The target is a biotin/lipoyl attachment domain-containing protein from Archaeoglobaceae. The site lies in its N-terminal portion, where a set of β-strands and an adjoining helix present a long, largely hydrophobic surface with charged residues around it.

Target sequence: MKYKVKVGDNEYEVEVSEISPMKFEVSVNGKKAVIEILEEEFKRIFKEVKAPSAEVEVKEIPKVEKAVAEGKEIKAEMSGTIVKVLVKEGDEVKSGQPVLILEAMKMENEVTSPFSGVVKEVRVKEGDRVSAGQTLVVIG

The starting design is a 91-residue minibinder with three helices, of which the first and third supply most of the interface.

Starting sequence: SNMMRRMYKKLARKFLPQFEKAFGIDLEDEFEKILDKTIDKVVRALRKAKAKGETDLGVLDDVDPNNPDDVRNVLITAILVVAELVVIKLN

Predicted starting complex, target first:
């Protein structure tokens, strides 16, 4: 399908074509991109939207540990010991930014955030032993 | 509807990195500031185009996640929202 975008007095054309279910080719002034989403990701988004969490109601910032958001969790990929924590609650982080250093197999491994956002919770401290799959940091 | 607006926002956030990579741009500050207005603009334009017979793409008030046509329509609409932001950024 074709869609026209007006910016000032100029018009630009966007064209969207379905390559396969959940996968699209987008053309903006002749430059193309492939845009896709997994079915499970779509269904997760739909569920979040259909039953909005109480988080939307909270305008003030209470420190409520029981309301551990289904936020973006950064989990340990392997068992090891926390050597250094590089962020703290309230810090802004970008995708790919190191948030802590984990020692495993006598090597220091940087644990990076796959998400951009604000550090909502740091569940570990230097010297803590962690298991694979354990949540280390929550990004909001 | 408010549900569809939230749907478009979450989908647009999911698609944003893919657009940024493909077009070599950074929308970080501009994305959140104008997202709501951009959704409104895209939805209005699509409704207008549908009414004129210029497109078959309907703007949904609700989506059935088990209906492939509904899902496709929602995804294309969200893609157009981010594409509009890309055009604004590039110009």
């Amino acid at each position: 399908m074709k869609y026209k975008v007006k910016v000032g007095d100029n018009e630009y054309e966007v064209e969207v074509s379905e390559i396969s279910p959940m996968k699209f080719e987008v053309s903006v002034n002749g430059k193309k991109a492939v845009i896709e989403i997994l079915e499970e990701e779509f269904k997760r988004i739909f569920k979040e939207v259909k039953a909005p969490s109480a988080e939307v109601e909270v305008k003030e910032i209470p420190k409520v540990e029981k309301a551990v958001a289904e936020g973006k969790e950064i989990k340990a990929e392997m068992s090891g010991t926390i050597v250094k924590v590089l962020v703290k609650e309230g810090d802004e982080v970008k995708s790919g930014q190191p948030v802590l250093i984990l020692e495993a197999m006598k090597m220091e491994n940087e644990v990076t955030s796959p998400f951009s956002g604000v550090v909502k919770e740091v569940r570990v401290k230097e010297g803590d032993r962690v298991s694979a799959g354990q949540t280390l940091v929550v990004i909001g | 509807s408010n549900m569809m607006r939230r749907m478009y926002k979450k989908l647009a956030r999911k698609f944003l990195p893919q657009f940024e990579k493909a077009f070599g741009i950074d929308l970080e500050d501009e994305f959140e500031k104008i997202l709501d207005k951009t959704i409104d603009k895209v939805v209005r334009a699509l409704r207008k185009a549908k009414a004129k017979g210029e497109t078959d793409l309907g703007v949904l008030d609700d989506v059935d996640p088990n209906n492939p046509d509904d899902v496709r329509n929602v995804l294309i609409t969200a893609i157009l929202v981010v594409a509009e932001l890309v055009v604004i950024k590039l110009n």

Every structure and outcome described here comes from computation, and none has been measured in the laboratory. Each mutant is made from the best design so far and compared with it, and its substitutions are carried forward only when it improves on that design.

The first mutant carries M7I in binder helix 1, and predicted affinity is about the same. The methionine lies against F42, I45, F46 and V49 on the target helix, whereas the shorter, branched isoleucine reaches only F46 and V49. A hydrophobic side chain with less reach seems adequate here, but it brings no advantage, so the binder keeps M7.

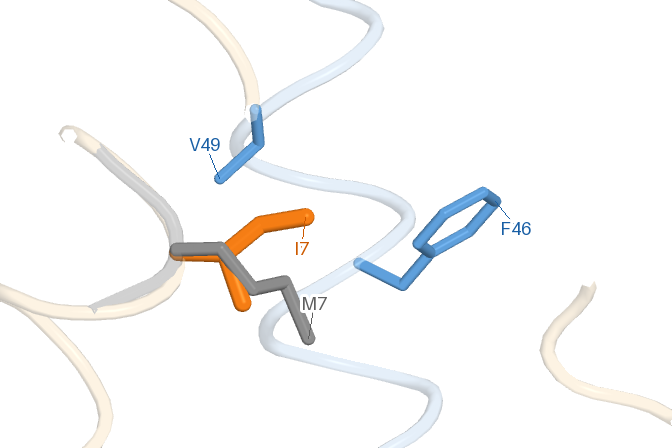
M7I beside target F46 and V49, with the old side chain in gray, the new one in orange and target residues in blue. These views use one predicted model apiece and draw its polar contacts as dashes; only those that persist from model to model count as bonds in the text.

D69E, in binder helix 3, leaves predicted affinity essentially unchanged. Neither the aspartate nor the glutamate makes a lasting contact with the target. The substitution preserves the negative charge and adds only a methylene group, which gives the interface little to respond to.

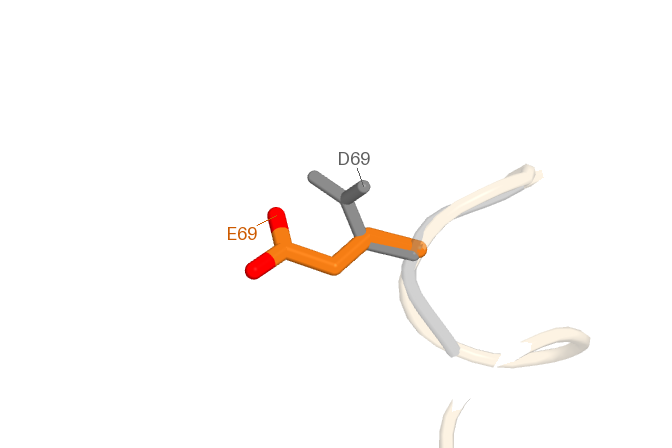
D69E on the binder, with no target residue near enough to be drawn.

With I79L, also in helix 3, there is neither a predicted gain nor a loss. Leucine keeps the isoleucine's contacts with target F24, V26 and I35 but no longer reaches V16. Elsewhere, binder L46 parts from target Y3, and binder I76 from target M1. This hydrophobic stretch of the strands appears to accept either isomer.

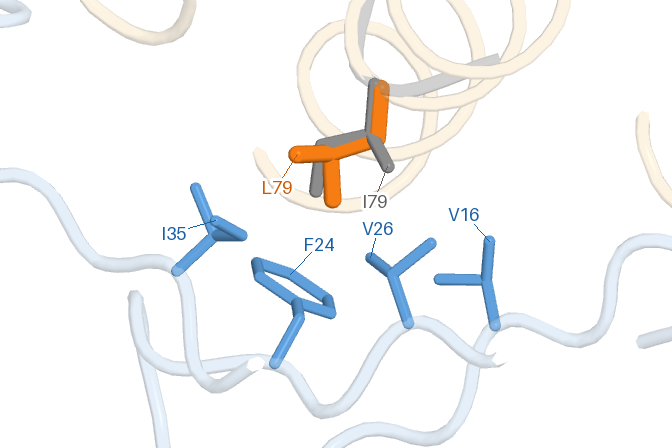
I79L among target V16, F24, V26 and I35.

The helix 3 substitution V71L holds predicted affinity level. Valine sits against target M22 and F42, while leucine touches only F42, and binder M7 also loses its contacts with target F42 and I45. As this shows, a larger side chain does not necessarily cover more of the target.

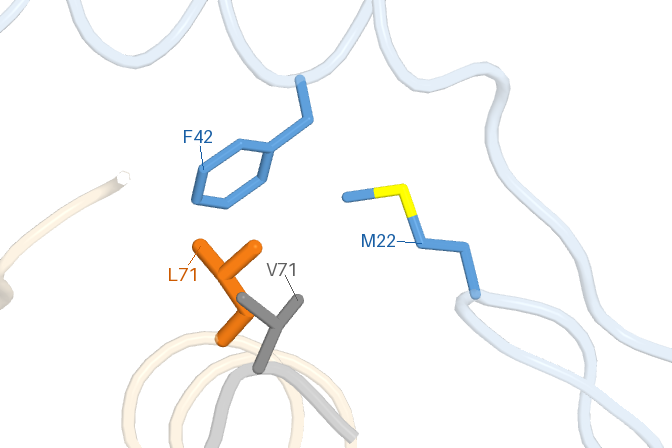
V71L next to target M22 and F42.

Combining F19N in helix 1, E28D in helix 2 and I88M in helix 3 brings a large predicted loss. The mutant cannot be placed reliably on the target, so only the former contacts can be read. Binder F19 rests on target V26 and I35, binder E28 has no stable partner, and binder I88 only grazes target V7. The likeliest cause is F19N, which offers a small polar amide to a nonpolar patch that cannot satisfy its hydrogen bonds, though this mutant does not separate the three substitutions.

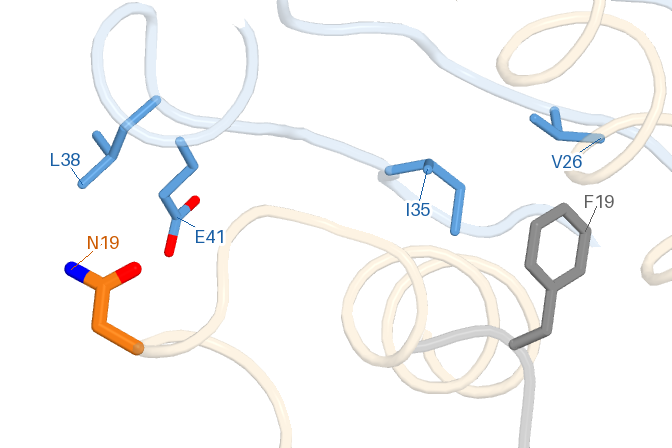
F19N, with the mutant overlaid on the earlier design's pose, near target V26, I35, L38 and E41.

V63P, in the binder loop between helices 2 and 3, makes no real difference to predicted affinity. Valine leans on target F46, which proline only brushes, while binder V74 picks up a contact with target F42. The two shifts may offset each other. The starting design is still the best design so far.

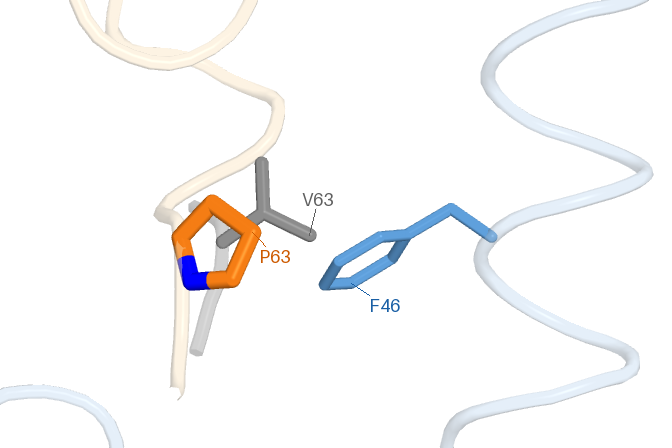
V63P beside target F46.

The next mutant joins M3F, A45R and L80R, one in each helix, and predicted affinity is higher. Binder M3 touches only target V49, but the phenylalanine spreads across F46, V49 and K50, a plausible fit for a broad ring that can meet aromatic and aliphatic neighbors alike. Binder R45 gives up the alanine's contact with target Y3 and only skims V5. Binder R80 keeps target Y3 but loses the leucine's contacts with M1 and V16.

The interface also shifts beyond the substituted positions. Binder V42 and L46 leave target Y3, and binder K41 loses its hydrogen bond to the backbone of target K6. Meanwhile the binder's terminal N91 gains packing against target V7, a hydrogen bond to N10 and a backbone hydrogen bond to Y12. The benefit could come from the new ring, the better-anchored terminus or both, so no single substitution can be credited. All three are carried forward in the new best design so far.

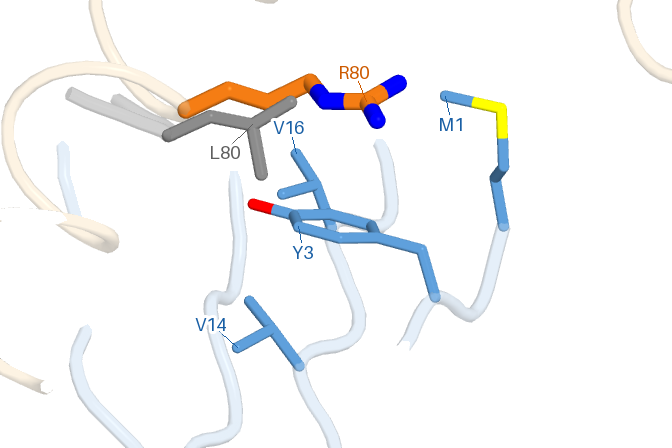
L80R with target M1, Y3, V14 and V16.

On this background, K14L in helix 1, L57W in the loop and V71R in helix 3 together leave predicted affinity where it is. Binder L14 stays against target I37 and I45 and touches E41, but cannot form the lysine's salt bridge to it. Binder W57 settles onto target M1, which the leucine hardly reaches. Binder R71 retains target M22 and F42 and adds a salt bridge to E39.

Binder N66 also gains a hydrogen bond to target K43, and binder V74 and I76 meet target F42 and V16, respectively. The lost salt bridge may cancel these additions, or they may simply be worth little. The substitutions are not kept.

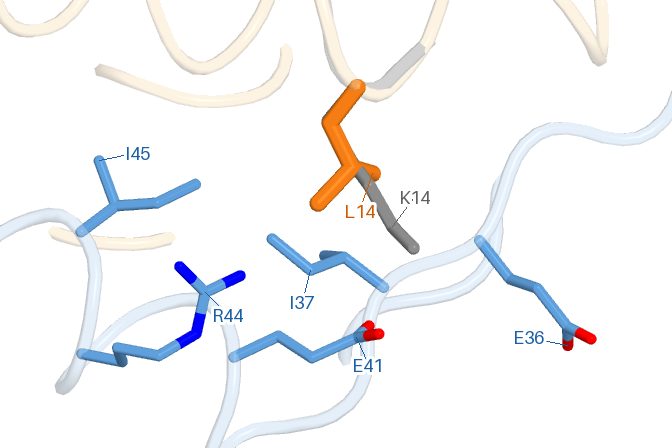
K14L surrounded by target E36, I37, E41, R44 and I45.

F3H, near the start of helix 1, gives about the same predicted affinity. Histidine keeps the contact with target V49 but lacks the phenylalanine's contacts with F46 and K50. Since those can go without an evident cost, the wider reach of binder F3 is unlikely to explain the earlier gain by itself. Phenylalanine stays in the design.

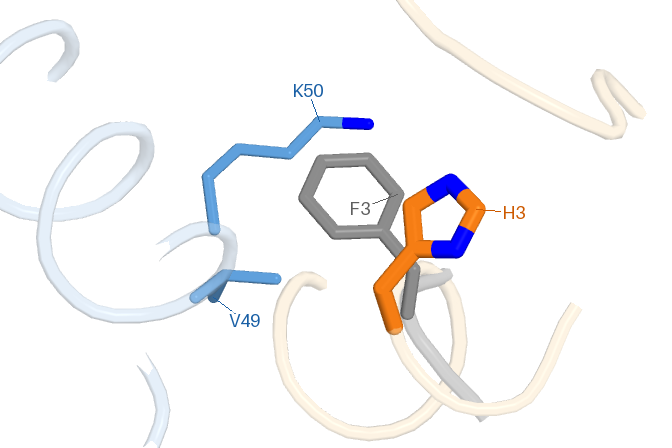
F3H near target V49 and K50.

Predicted affinity is lower for the mutant with F3N, L75I and N91Q. Binder N3 touches only target V49, just as the tolerated histidine does. In helix 3, I75 meets the same target residues as the leucine: M22, F24, I37 and F42. At the binder's terminus, Q91 retains target V7 but loses the packing on Y12 and the hydrogen bonds to N10 and Y12, while binder I79 gains a contact with target V26. Glutamine's extra methylene may put its amide out of register, making N91Q a reasonable suspect, although the other substitutions could contribute.

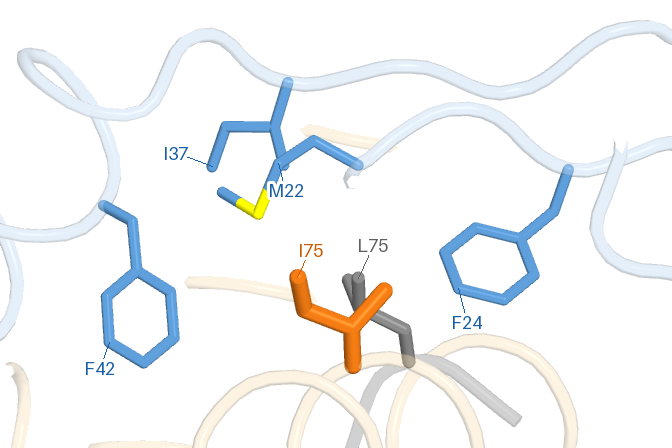
L75I against target M22, F24, I37 and F42.

The loop substitution V63I is predicted to be neutral. Despite its extra carbon, isoleucine makes only glancing contact with target F46, the valine's partner, and binder V74 again comes against target F42. Proline produces the same pattern, which suggests that close packing at this position is dispensable or easily compensated.

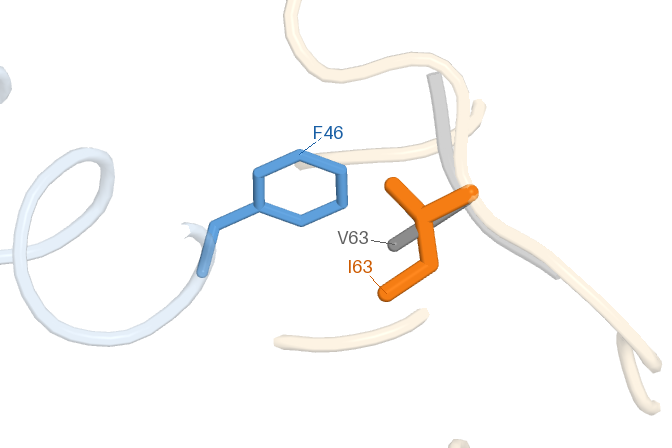
V63I alongside target F46.

V71M in helix 3 produces no appreciable change in predicted affinity. The flexible methionine holds on to target F42 and lets go of M22, as leucine does. Neither of these longer hydrophobic side chains improves on valine, so there seems to be little to gain from added bulk here.

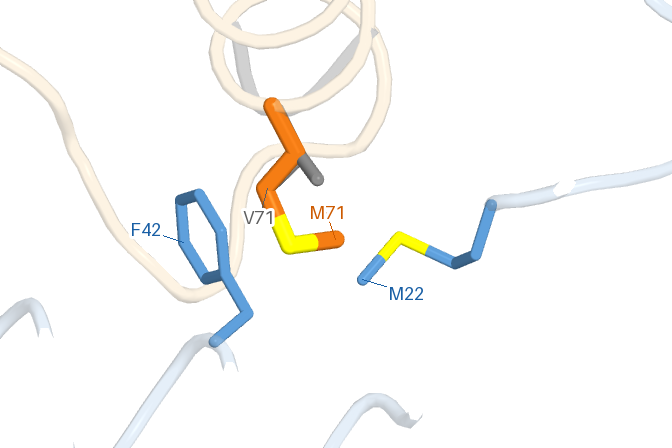
V71M with target M22 and F42.

A mutant with F15I in helix 1, L90F at the end of helix 3 and the neighboring N91Q shows a predicted loss. Binder I15 still touches target I35 and I37. Binder F90 lies against target Y12 and V28, which the leucine scarcely meets, and forms a backbone hydrogen bond to Y12. Binder Q91 contacts target V7 and bonds to its backbone, but abandons the asparagine's hydrogen bonds to N10 and Y12.

Further packing appears between binder I76, I79 and V86 and target V16, V26 and V28, respectively, yet it does not rescue the mutant. Both mutants containing N91Q lose predicted affinity, which strengthens the case for asparagine, though removing the ring of binder F15 or adding one at position 90 may also carry a cost.

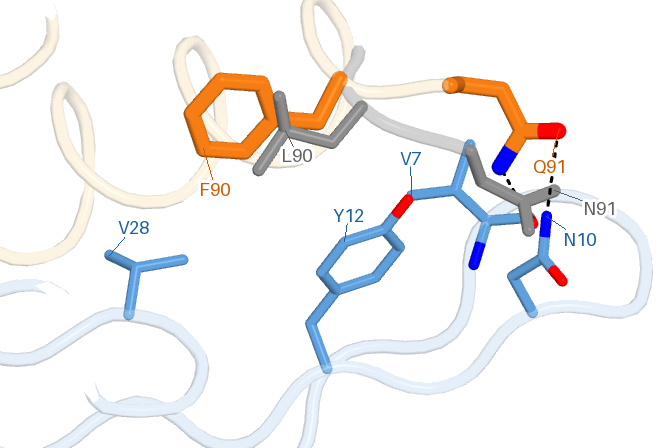
N91Q and L90F near target V7, N10, Y12 and V28.

With M7V and F23D in helix 1 and R72K in helix 3, predicted affinity is far lower. No dependable bound arrangement emerges for this mutant. In the best design so far, binder M7 contacts target F42, F46 and V49, binder F23 covers target V28, K31 and A33, and binder R72 lies on target F24 while pairing with E18. F23D is the most drastic change chemically, since it puts a charge that is costly to bury where a ring covers a mostly nonpolar surface. Shortening the other two side chains may add to the damage.

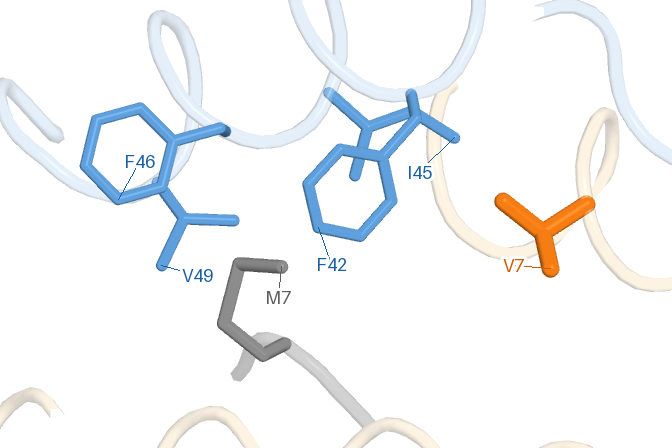
M7V, with the mutant overlaid on the earlier design's pose, beside target F42, I45, F46 and V49.

A22E in helix 1 has little effect on predicted affinity. Glutamate touches target A33 as alanine does, and binder V74 gains a contact with target F42. The glutamate can presumably make this contact through the base of its side chain while its charge stays in water. The substitution is not adopted.

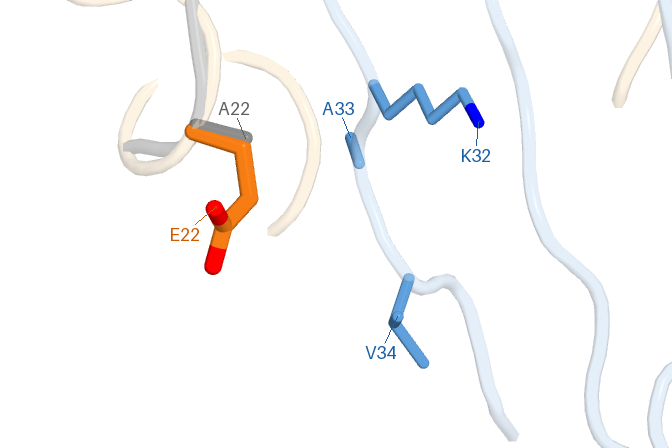
A22E next to target K32, A33 and V34.

R5S, early in helix 1, yields a predicted gain. Neither arginine nor serine has a persistent contact with the target, so the contacts do not explain the result. Removing a positive charge from a helix rich in arginine and lysine might ease repulsion within the binder, but that is conjecture. R5S is carried forward, and this mutant becomes the best design so far.

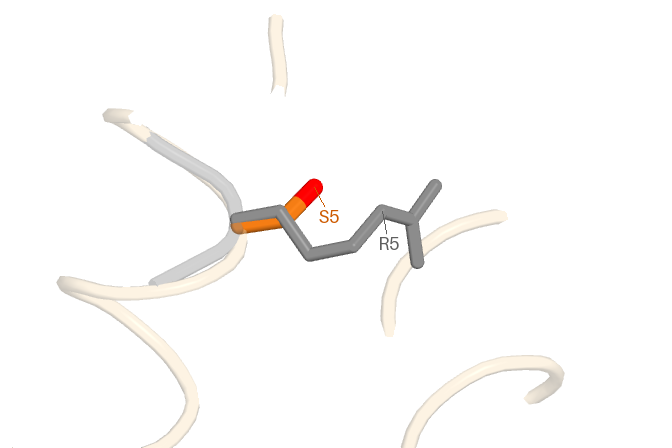
R5S on the binder, with no target residue close enough to appear.

Q18Y in helix 1, D61Y in the loop and N91W at the terminus together cause a large predicted loss. Binder Y18 preserves the glutamine's packing on target I35 and its hydrogen bond to the backbone of E36. Binder position 61 has no regular partner before or after. Binder W91 lies on target Y12 and V28, but gives up V7 and the hydrogen bonds to N10 and Y12.

Elsewhere, binder F23 loses target A33. Binder R6 gains a hydrogen bond to the backbone of target V49, binder N66 bonds to target K43, and binder I79 reaches target V26. Replacing the terminal polar network with hydrophobic bulk is a plausible source of the loss, although the tyrosines cannot be cleared.

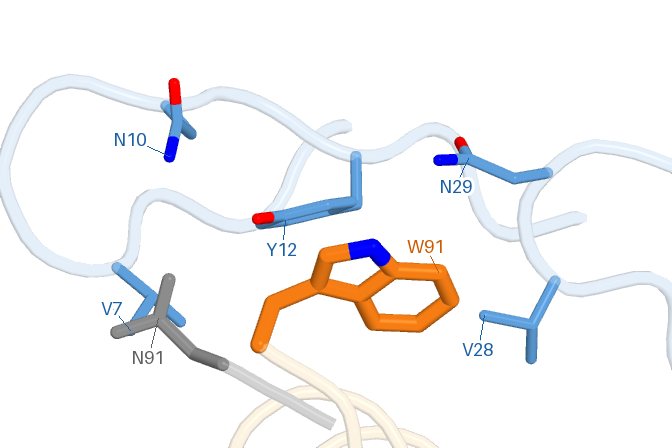
N91W among target V7, N10, Y12, V28 and N29.

F19L in helix 1 lowers predicted affinity. Leucine contacts target V26 and I35 just as phenylalanine does, so the identity of the partners does not account for the difference. The larger, flat ring probably fills the space over them more completely. Because this substitution is made alone, it ties the loss directly to binder position 19, and it agrees with the larger loss in the mutant containing F19N.

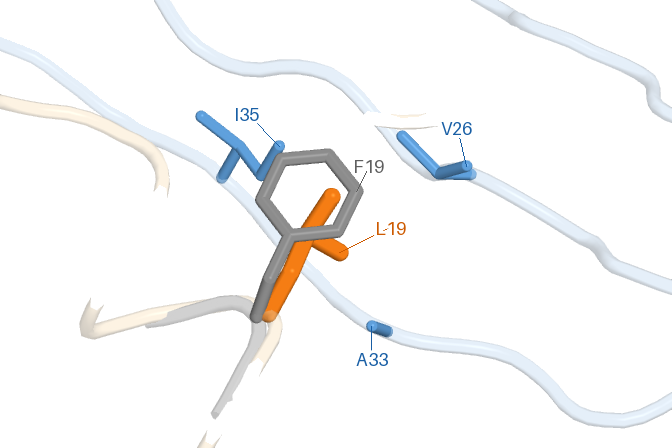
F19L over target V26, A33 and I35.

The best design overall carries M3F, R5S, A45R and L80R. Its predicted affinity is far higher than that of the starting design, and its interface is modelled with confidence.

Final sequence: SNFMSRMYKKLARKFLPQFEKAFGIDLEDEFEKILDKTIDKVVRRLRKAKAKGETDLGVLDDVDPNNPDDVRNVLITAIRVVAELVVIKLN

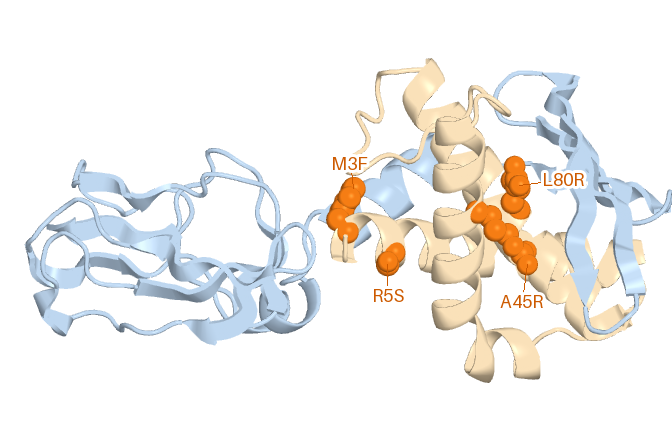
The whole final complex, with the target in pale blue, the binder in pale orange and the side chains changed by M3F, R5S, A45R and L80R as orange spheres.

The predictions favor a binder that covers the target's strands with large hydrophobic side chains. Binder F19, over target V26 and I35, has the clearest support, since even leucine falls short. Binder F15 and F23 extend this aromatic row and appear worth keeping, though the evidence for them comes from combined substitutions. From helix 3, aliphatic L75, I76 and I79 gather around target F24, while binder F3, M7 and L11 line the target helix from F42 to K50. Around this core, binder K10, K14, D62 and R72 form salt bridges with target E48, E41, K50 and E18, respectively, though none is tested alone.

At the binder's terminus, the predictions favor the short amide of N91, hydrogen bonded to target N10 and Y12. Every mutant that replaces it fares worse, always alongside other substitutions. They also favor serine over arginine at binder position 5, and F3, R45 and R80 as a group. Binder positions 3, 7, 22, 63, 69, 71 and 79 tolerate the single substitutions tried without any predicted gain. The changes to avoid are smaller, polar or charged side chains in the aromatic row, and longer or bulkier ones in place of the terminal asparagine.